# Nanobody substitutions against a DUF4154 domain-containing protein

The target, a DUF4154 domain-containing protein from Pseudomonadota: MTGRHARRFWLPALFVLGNAIAAPALSAETGAQSRADAVGQVVMGILSYARWPQQPDVIRLCVVGDPAYANALLDGTASPVGLPVRIGVALPDSSRLAEDCDAVYLGGLNEARRQKVLQHIVGRPVLSIVEDDAECAVGAMFCLDVGPERVRFQVNLDSVTRSGVRINPNVLQLSRRRPSP

The starting binder, a nanobody: QVQLVESGGGLVQAGGSLRLSCAASGFIFSFVDMGWYRQAPGKQRELVAAINVSGSTDYGDSVKGRFTISRGNAKNTVYLQMNSLSVEDTAVYYCARLLWIGGPNPFPYLVIYWGQGTQVTVSS

The site includes a target strand, Val85 to Val89, whose backbone offers hydrogen-bonding partners. Nearby lie Arg60 and Cys62 on another strand, helical residues including Leu74 and Asp100, and a loop from Gly76 to Pro80.

All structures and outcomes here are computed predictions, and real binding may differ. Numbering runs sequentially along each chain, without an antibody scheme. Every substitution is in the binder, and each variant is compared with the parent, the best design so far, which is replaced only when a variant outranks it.

## CDR3 along the target strand

Problem: Gly103→Arg replaces a CDR3 glycine whose backbone hydrogen-bonds to target Asp100. Is it predicted to render the binder less effective?

Solution: Yes, less effective in the prediction. The variant has no reliable pose, so its contacts are unknown. Although arginine could pair with an aspartate, the loop may need glycine's small size or backbone freedom here.

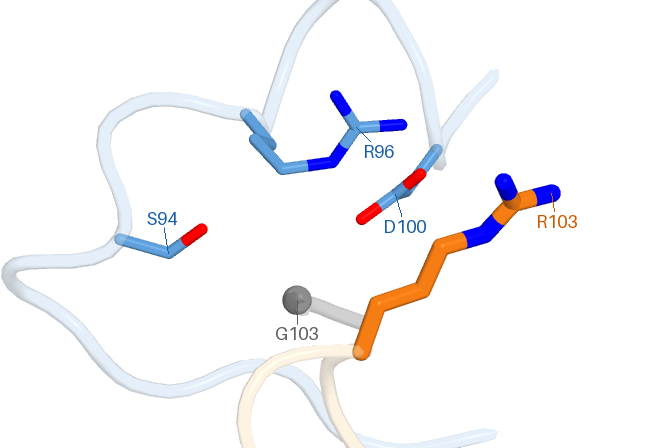
Gly103→Arg near target Ser94, Arg96 and Asp100, with the old side chain gray, the new one orange and target residues blue. Dashes in these pictures mark polar contacts in a single prediction; the text goes by what most predictions agree on, which may be fewer bonds.

Problem: Gly102→His alters a CDR3 residue that shares a backbone hydrogen bond with target Val89. What does it do to modelled binding?

Solution: It weakens modelled binding, and the binder's placement becomes uncertain. A bulky ring may be hard to accommodate where the backbones approach so closely.

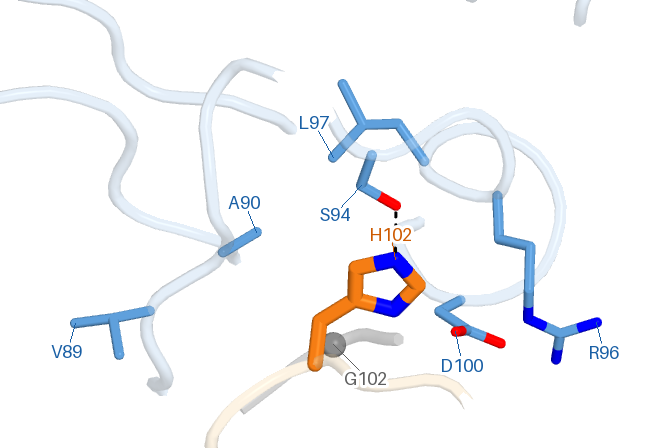
Gly102→His near target Val89, Ala90 and Asp100.

Problem: CDR3 Trp100 lies against target Arg60, Cys62, Arg86, Ile87, Gly88 and Asp100, and hydrogen-bonds to the backbone at Ile87 and Val89. Does Trp100→Tyr reduce predicted binding?

Solution: Yes, it is predicted to reduce it, and no dependable pose emerges. Tyrosine keeps an aromatic ring, but its hydroxyl may sit where it finds no partner.

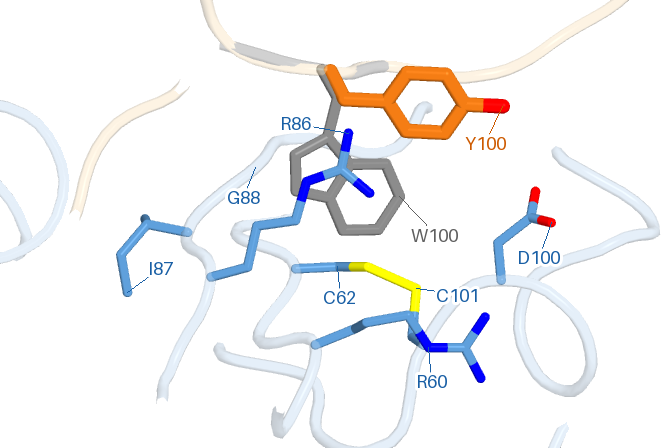
Trp100→Tyr, laid onto the parent's pose, near target Arg60, Cys62, Arg86 and Gly88.

Problem: CDR3 Leu99 rests against target Ile87. Would you expect Leu99→Met to destabilise the binder–target complex?

Solution: Yes, the modelled complex is likely destabilised, and its geometry is unclear. Both side chains are hydrophobic, so leucine's branched shape may fit better than flexible methionine. The starting design remains the parent.

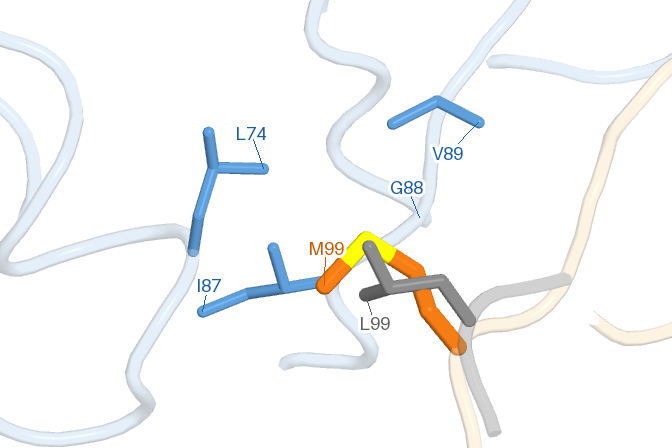
Leu99→Met near target Leu74, Ile87 and Val89.

## Across CDR3 and into CDR1

Problem: Ile112, late in CDR3, has no consistent contact with the target. Is Ile112→Arg predicted to render the binder less effective?

Solution: No, it is predicted to be more effective. Arg112 forms a salt bridge with target Asp75, hydrogen-bonds to Asn71 and lies against Leu74, while binder Tyr113 also meets Asp75. The long, positive side chain probably supplies an anchor that isoleucine cannot. Arg112 is carried forward.

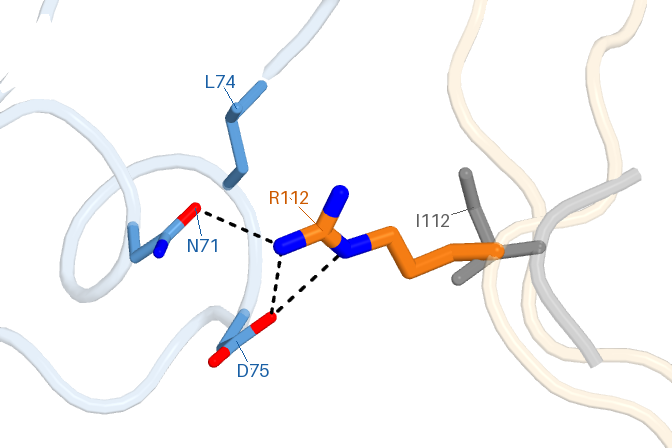
Ile112→Arg near target Asn71, Leu74 and Asp75.

Problem: Gly102→Lys puts a long, charged side chain where CDR3 pairs with the backbone of target Val89. What does it do to predicted binding?

Solution: It weakens predicted binding. Lys102 touches target Asp100 but loses the Val89 bond. Binder Trp100 and Gly103 part from Asp100, and Ile101 from Val89, although CDR1 gains some packing. As with histidine, bulk here seems to disturb the loop's fit.

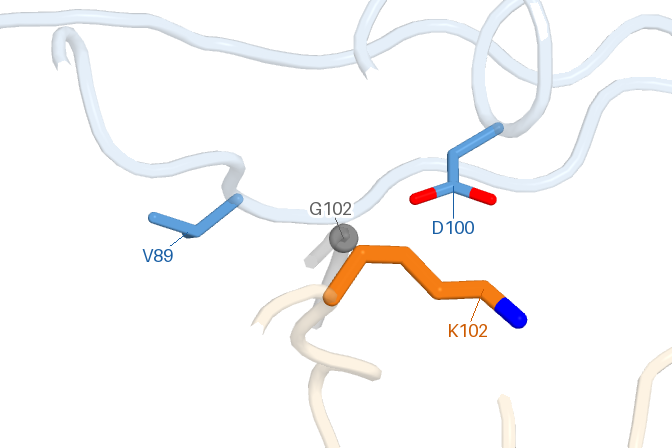
Gly102→Lys near target Val89 and Asp100.

Problem: CDR1 Ile28 shares a backbone hydrogen bond with target Gly76 and touches Ser79. Does Ile28→Thr reduce computed binding?

Solution: No, computed binding holds. Thr28 keeps the backbone bond and trades the Ser79 contact for further hydrogen bonding to Gly76. Binder Phe31 now meets target Ser79, and binder Trp100 engages target Ile87. These changes apparently balance, and the parent keeps Ile28.

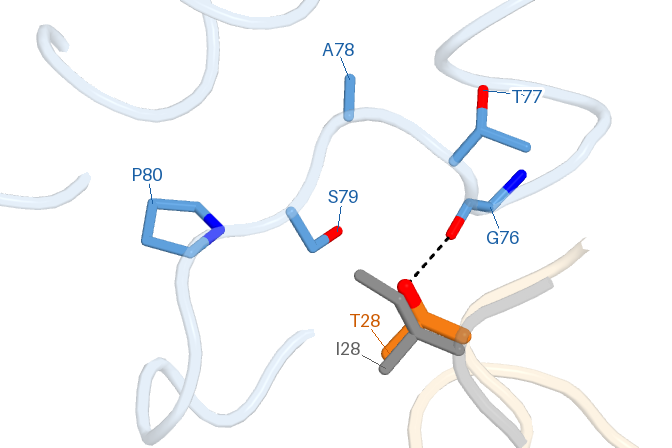
Ile28→Thr beside the target loop from Gly76 to Pro80.

Problem: Phe27→Thr and Trp100→Asn come together. CDR1 Phe27 touches target Gly76, while CDR3 Trp100 contacts target Arg60, Arg86, Gly88 and Asp100 and pairs with the Val89 backbone. Would you expect these substitutions to destabilise the complex?

Solution: Yes, the complex is predicted to be greatly destabilised, with no trustworthy pose. Replacing aromatic rings with small polar groups probably removes useful packing, but this variant cannot show how much each substitution costs.

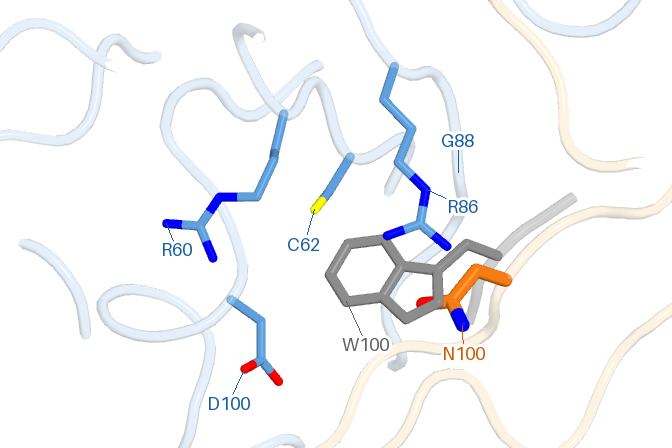
Trp100→Asn near target Arg60, Cys62, Arg86, Gly88 and Asp100.

## The centre of CDR3 and its CDR1 flank

Problem: Trp100→Phe changes the same CDR3 residue alone, placing a smaller ring where tryptophan meets target Arg60, Arg86, Gly88 and Asp100. Is it predicted to render the binder less effective?

Solution: No, far more effective by this prediction. Phe100 gives up target Asp100 but adds Cys62 and Ile87, keeping the other contacts and the Val89 backbone bond. Binder Leu110 also reaches Val89. A compact ring without tyrosine's hydroxyl seems to sit better against the strands, though tyrosine was tried in an earlier parent. Phe100 is carried forward.

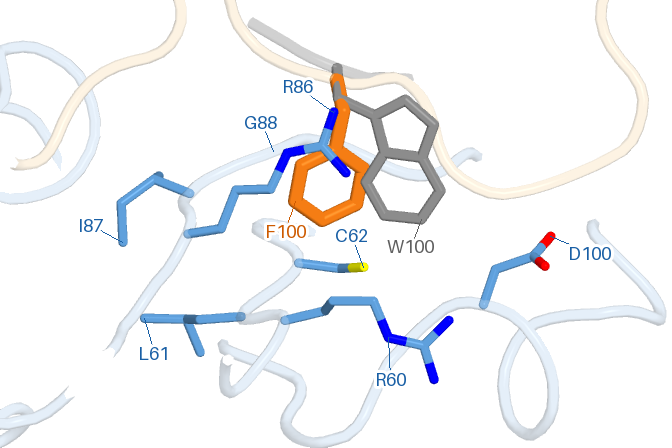
Trp100→Phe near target Arg60, Cys62, Arg86, Ile87 and Gly88.

Problem: Gly102→Ala adds a methyl group to the CDR3 residue bonded to the backbone of target Val89. What does it do to modelled binding?

Solution: It strengthens modelled binding. Ala102 preserves the bond and gains contact with target Ala90. There appears to be room for a methyl group, whereas histidine and lysine, tried in earlier parents, are probably too large. Ala102 joins the parent.

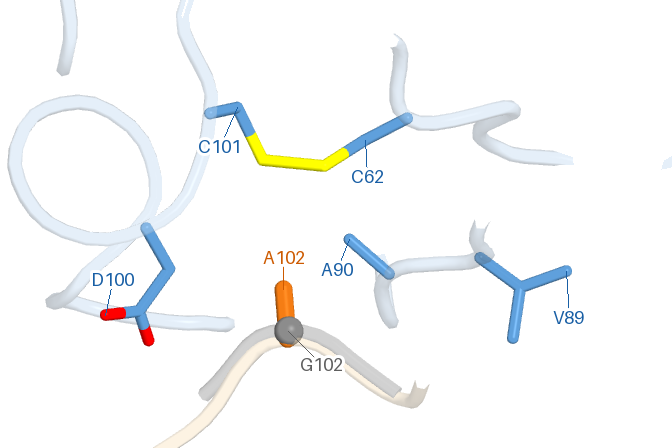
Gly102→Ala near target Val89, Ala90 and Asp100.

Problem: CDR1 Phe29 makes no lasting contact with the target. Does Phe29→Val reduce predicted binding?

Solution: No, it is predicted to increase it, although Val29 makes no lasting contact either. Binder Phe100 gains a backbone hydrogen bond with target Ile87, while binder Ile28 loses its hold on target Gly76, Thr77 and Ser79. The effect may be indirect, and the contacts do not clearly explain it. Val29 is carried forward.

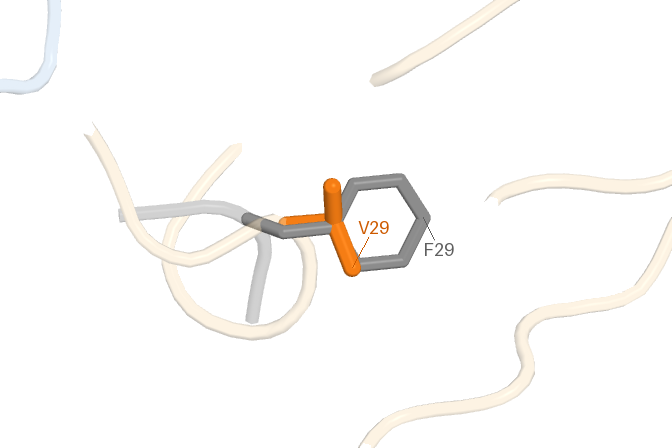
Phe29→Val, with no target residue close enough to be drawn.

Problem: CDR3 Phe100 now lies against target Arg60, Cys62, Arg86, Ile87 and Gly88, with backbone bonds to Ile87 and Val89. Would you expect Phe100→Trp to destabilise the complex?

Solution: Yes, the modelled complex is likely destabilised. Tryptophan loses both the packing and the backbone bond with Ile87, and binder Ile101 replaces Leu110 against target Val89. The larger ring may prevent close pairing with the strand, consistent with the earlier comparison of these residues.

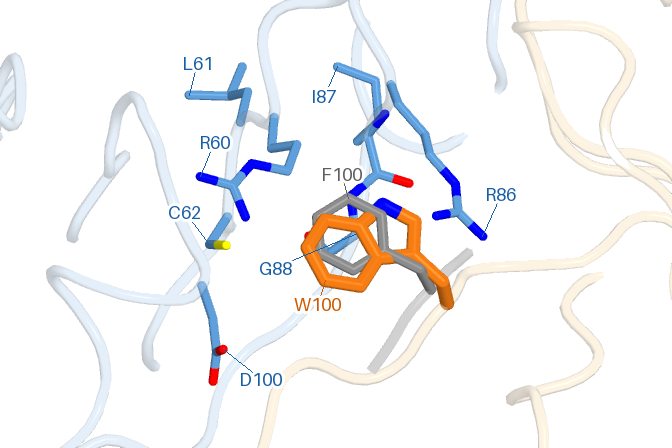
Phe100→Trp near target Arg60, Cys62, Arg86, Ile87 and Gly88.

Problem: CDR1 Phe31 rests on target Ser79 and Pro80. Is Phe31→Asn predicted to render the binder less effective?

Solution: No, it is predicted to be about equally effective. Asn31 keeps the Pro80 contact and loses Ser79, suggesting that this target loop does not require an aromatic partner here. The parent retains Phe31.

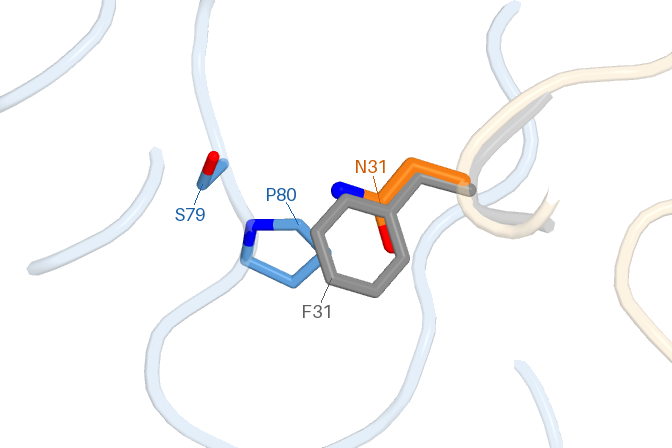
Phe31→Asn near target Ser79 and Pro80.

Problem: Phe100→Leu puts a branched aliphatic side chain in place of the CDR3 ring that spans target Arg60, Cys62 and Arg86 to Gly88. What does it do to computed binding?

Solution: It greatly weakens computed binding. Leu100 retains only the Arg86 contact and the backbone bond to target Val89, against which binder Ile101 again replaces Leu110. Hydrophobicity alone seems insufficient, and covering this surface probably takes a flat ring.

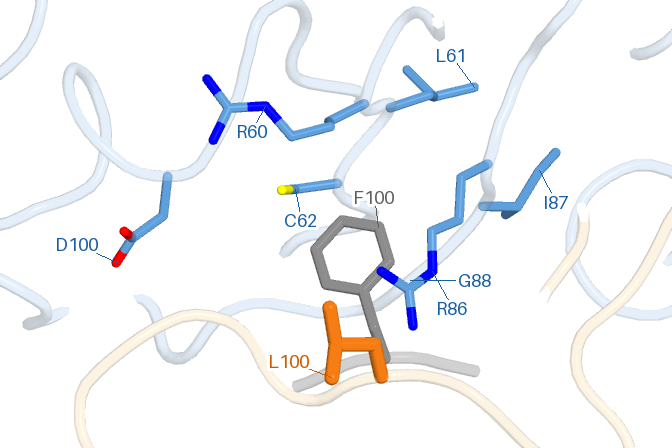
Phe100→Leu near target Arg60, Cys62, Arg86, Ile87 and Gly88.

## The base and middle of CDR3

Problem: Arg97→Asn and Pro104→Ser come together in CDR3. Arg97 hydrogen-bonds to the backbone of target Leu73 and Leu74, and binder Pro104 touches target Arg96. Does the pair reduce predicted binding?

Solution: No, it increases predicted binding. Asn97 only grazes target Asp75, and Ser104 only brushes target Arg96 and Asp100. In CDR1, however, Ile28 regains its backbone bond with target Gly76, and Phe31 adds contacts with Gly76 and Ala78. The pair may let CDR1 settle closer, though neither substitution can be credited alone. Both are carried forward.

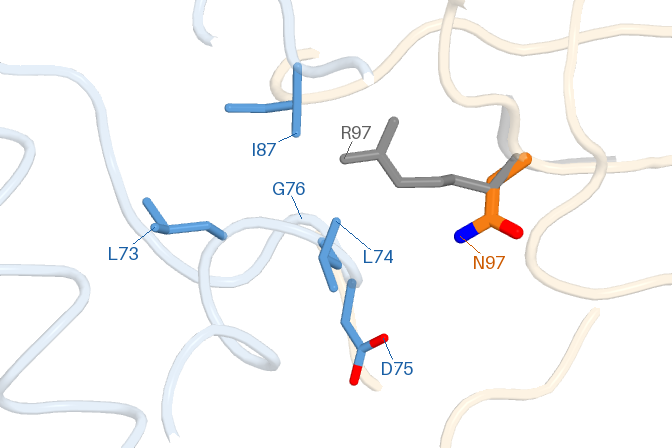
Arg97→Asn near target Leu73, Leu74, Asp75 and Gly76.

## The CDR2 edge

Problem: CDR2 Asn52 lies against target Arg86. Would you expect Asn52→Ser to destabilise the complex?

Solution: No, predicted stability stays about the same. The shorter serine scarcely reaches Arg86, so this contact probably contributes little. The parent keeps Asn52.

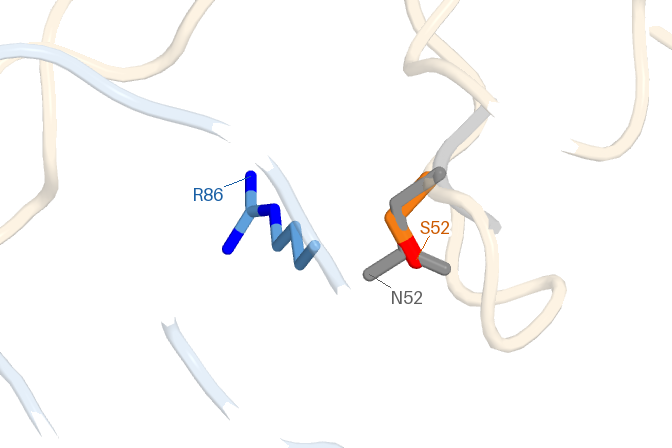
Asn52→Ser near target Arg86.

Problem: CDR2 Ser54 makes only glancing contact with target Val58. Is Ser54→His predicted to render the binder less effective?

Solution: No, it is expected to be about equally effective. His54 does settle against Val58, but a peripheral contact may bury too little surface to matter. The parent keeps Ser54.

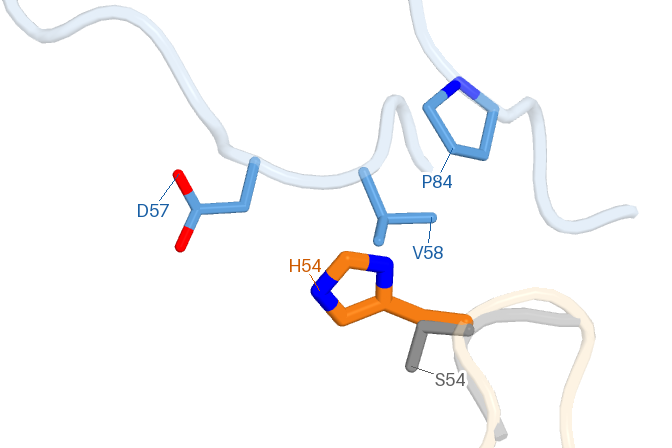
Ser54→His near target Asp57, Val58 and Pro84.

## The whole interface

The best design carries Phe29→Val, Arg97→Asn, Trp100→Phe, Gly102→Ala, Pro104→Ser and Ile112→Arg. It is predicted to bind far better than the starting binder, and its interface is modelled with confidence.

Its sequence: QVQLVESGGGLVQAGGSLRLSCAASGFIVSFVDMGWYRQAPGKQRELVAAINVSGSTDYGDSVKGRFTISRGNAKNTVYLQMNSLSVEDTAVYYCANLLFIAGSNPFPYLVRYWGQGTQVTVSS

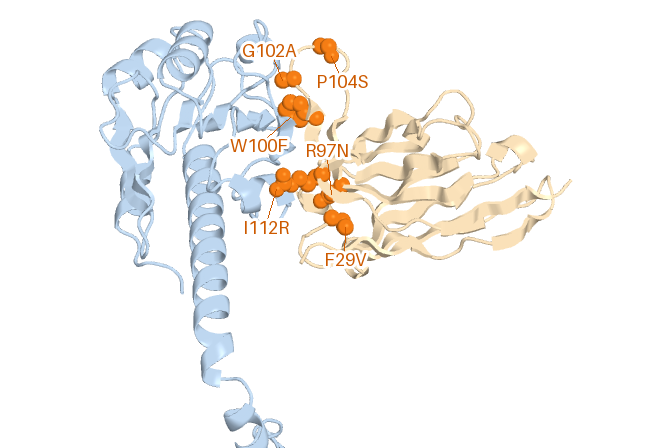
The whole final complex, with the target pale blue, the binder pale orange and side chains that differ from the start as orange spheres.

The predictions favor a CDR3 that pairs its backbone with target Ile87 and Val89. Along that stretch of the binder, they prefer leucine to methionine at 99, phenylalanine at 100, a small alanine at 102 and glycine to arginine at 103. They also favor arginine at 112, which anchors the binder to target Asn71, Leu74 and Asp75.

Around this core, valine at binder position 29 and the combination of Asn97 and Ser104 are favored, perhaps for indirect effects on loop placement. Binder positions 28, 31, 52 and 54 each tolerate the polar replacement tried. Binder Asp33 forms a salt bridge with target Arg86 in both the starting and final designs, but its importance is untested.

The predictions argue against large side chains at binder positions 102 and 103, even positive ones near target Asp100. At binder position 100, they disfavor enlarging the ring, adding a hydroxyl or, above all, giving up the ring: this target appears to want a compact, flat, nonpolar side chain there.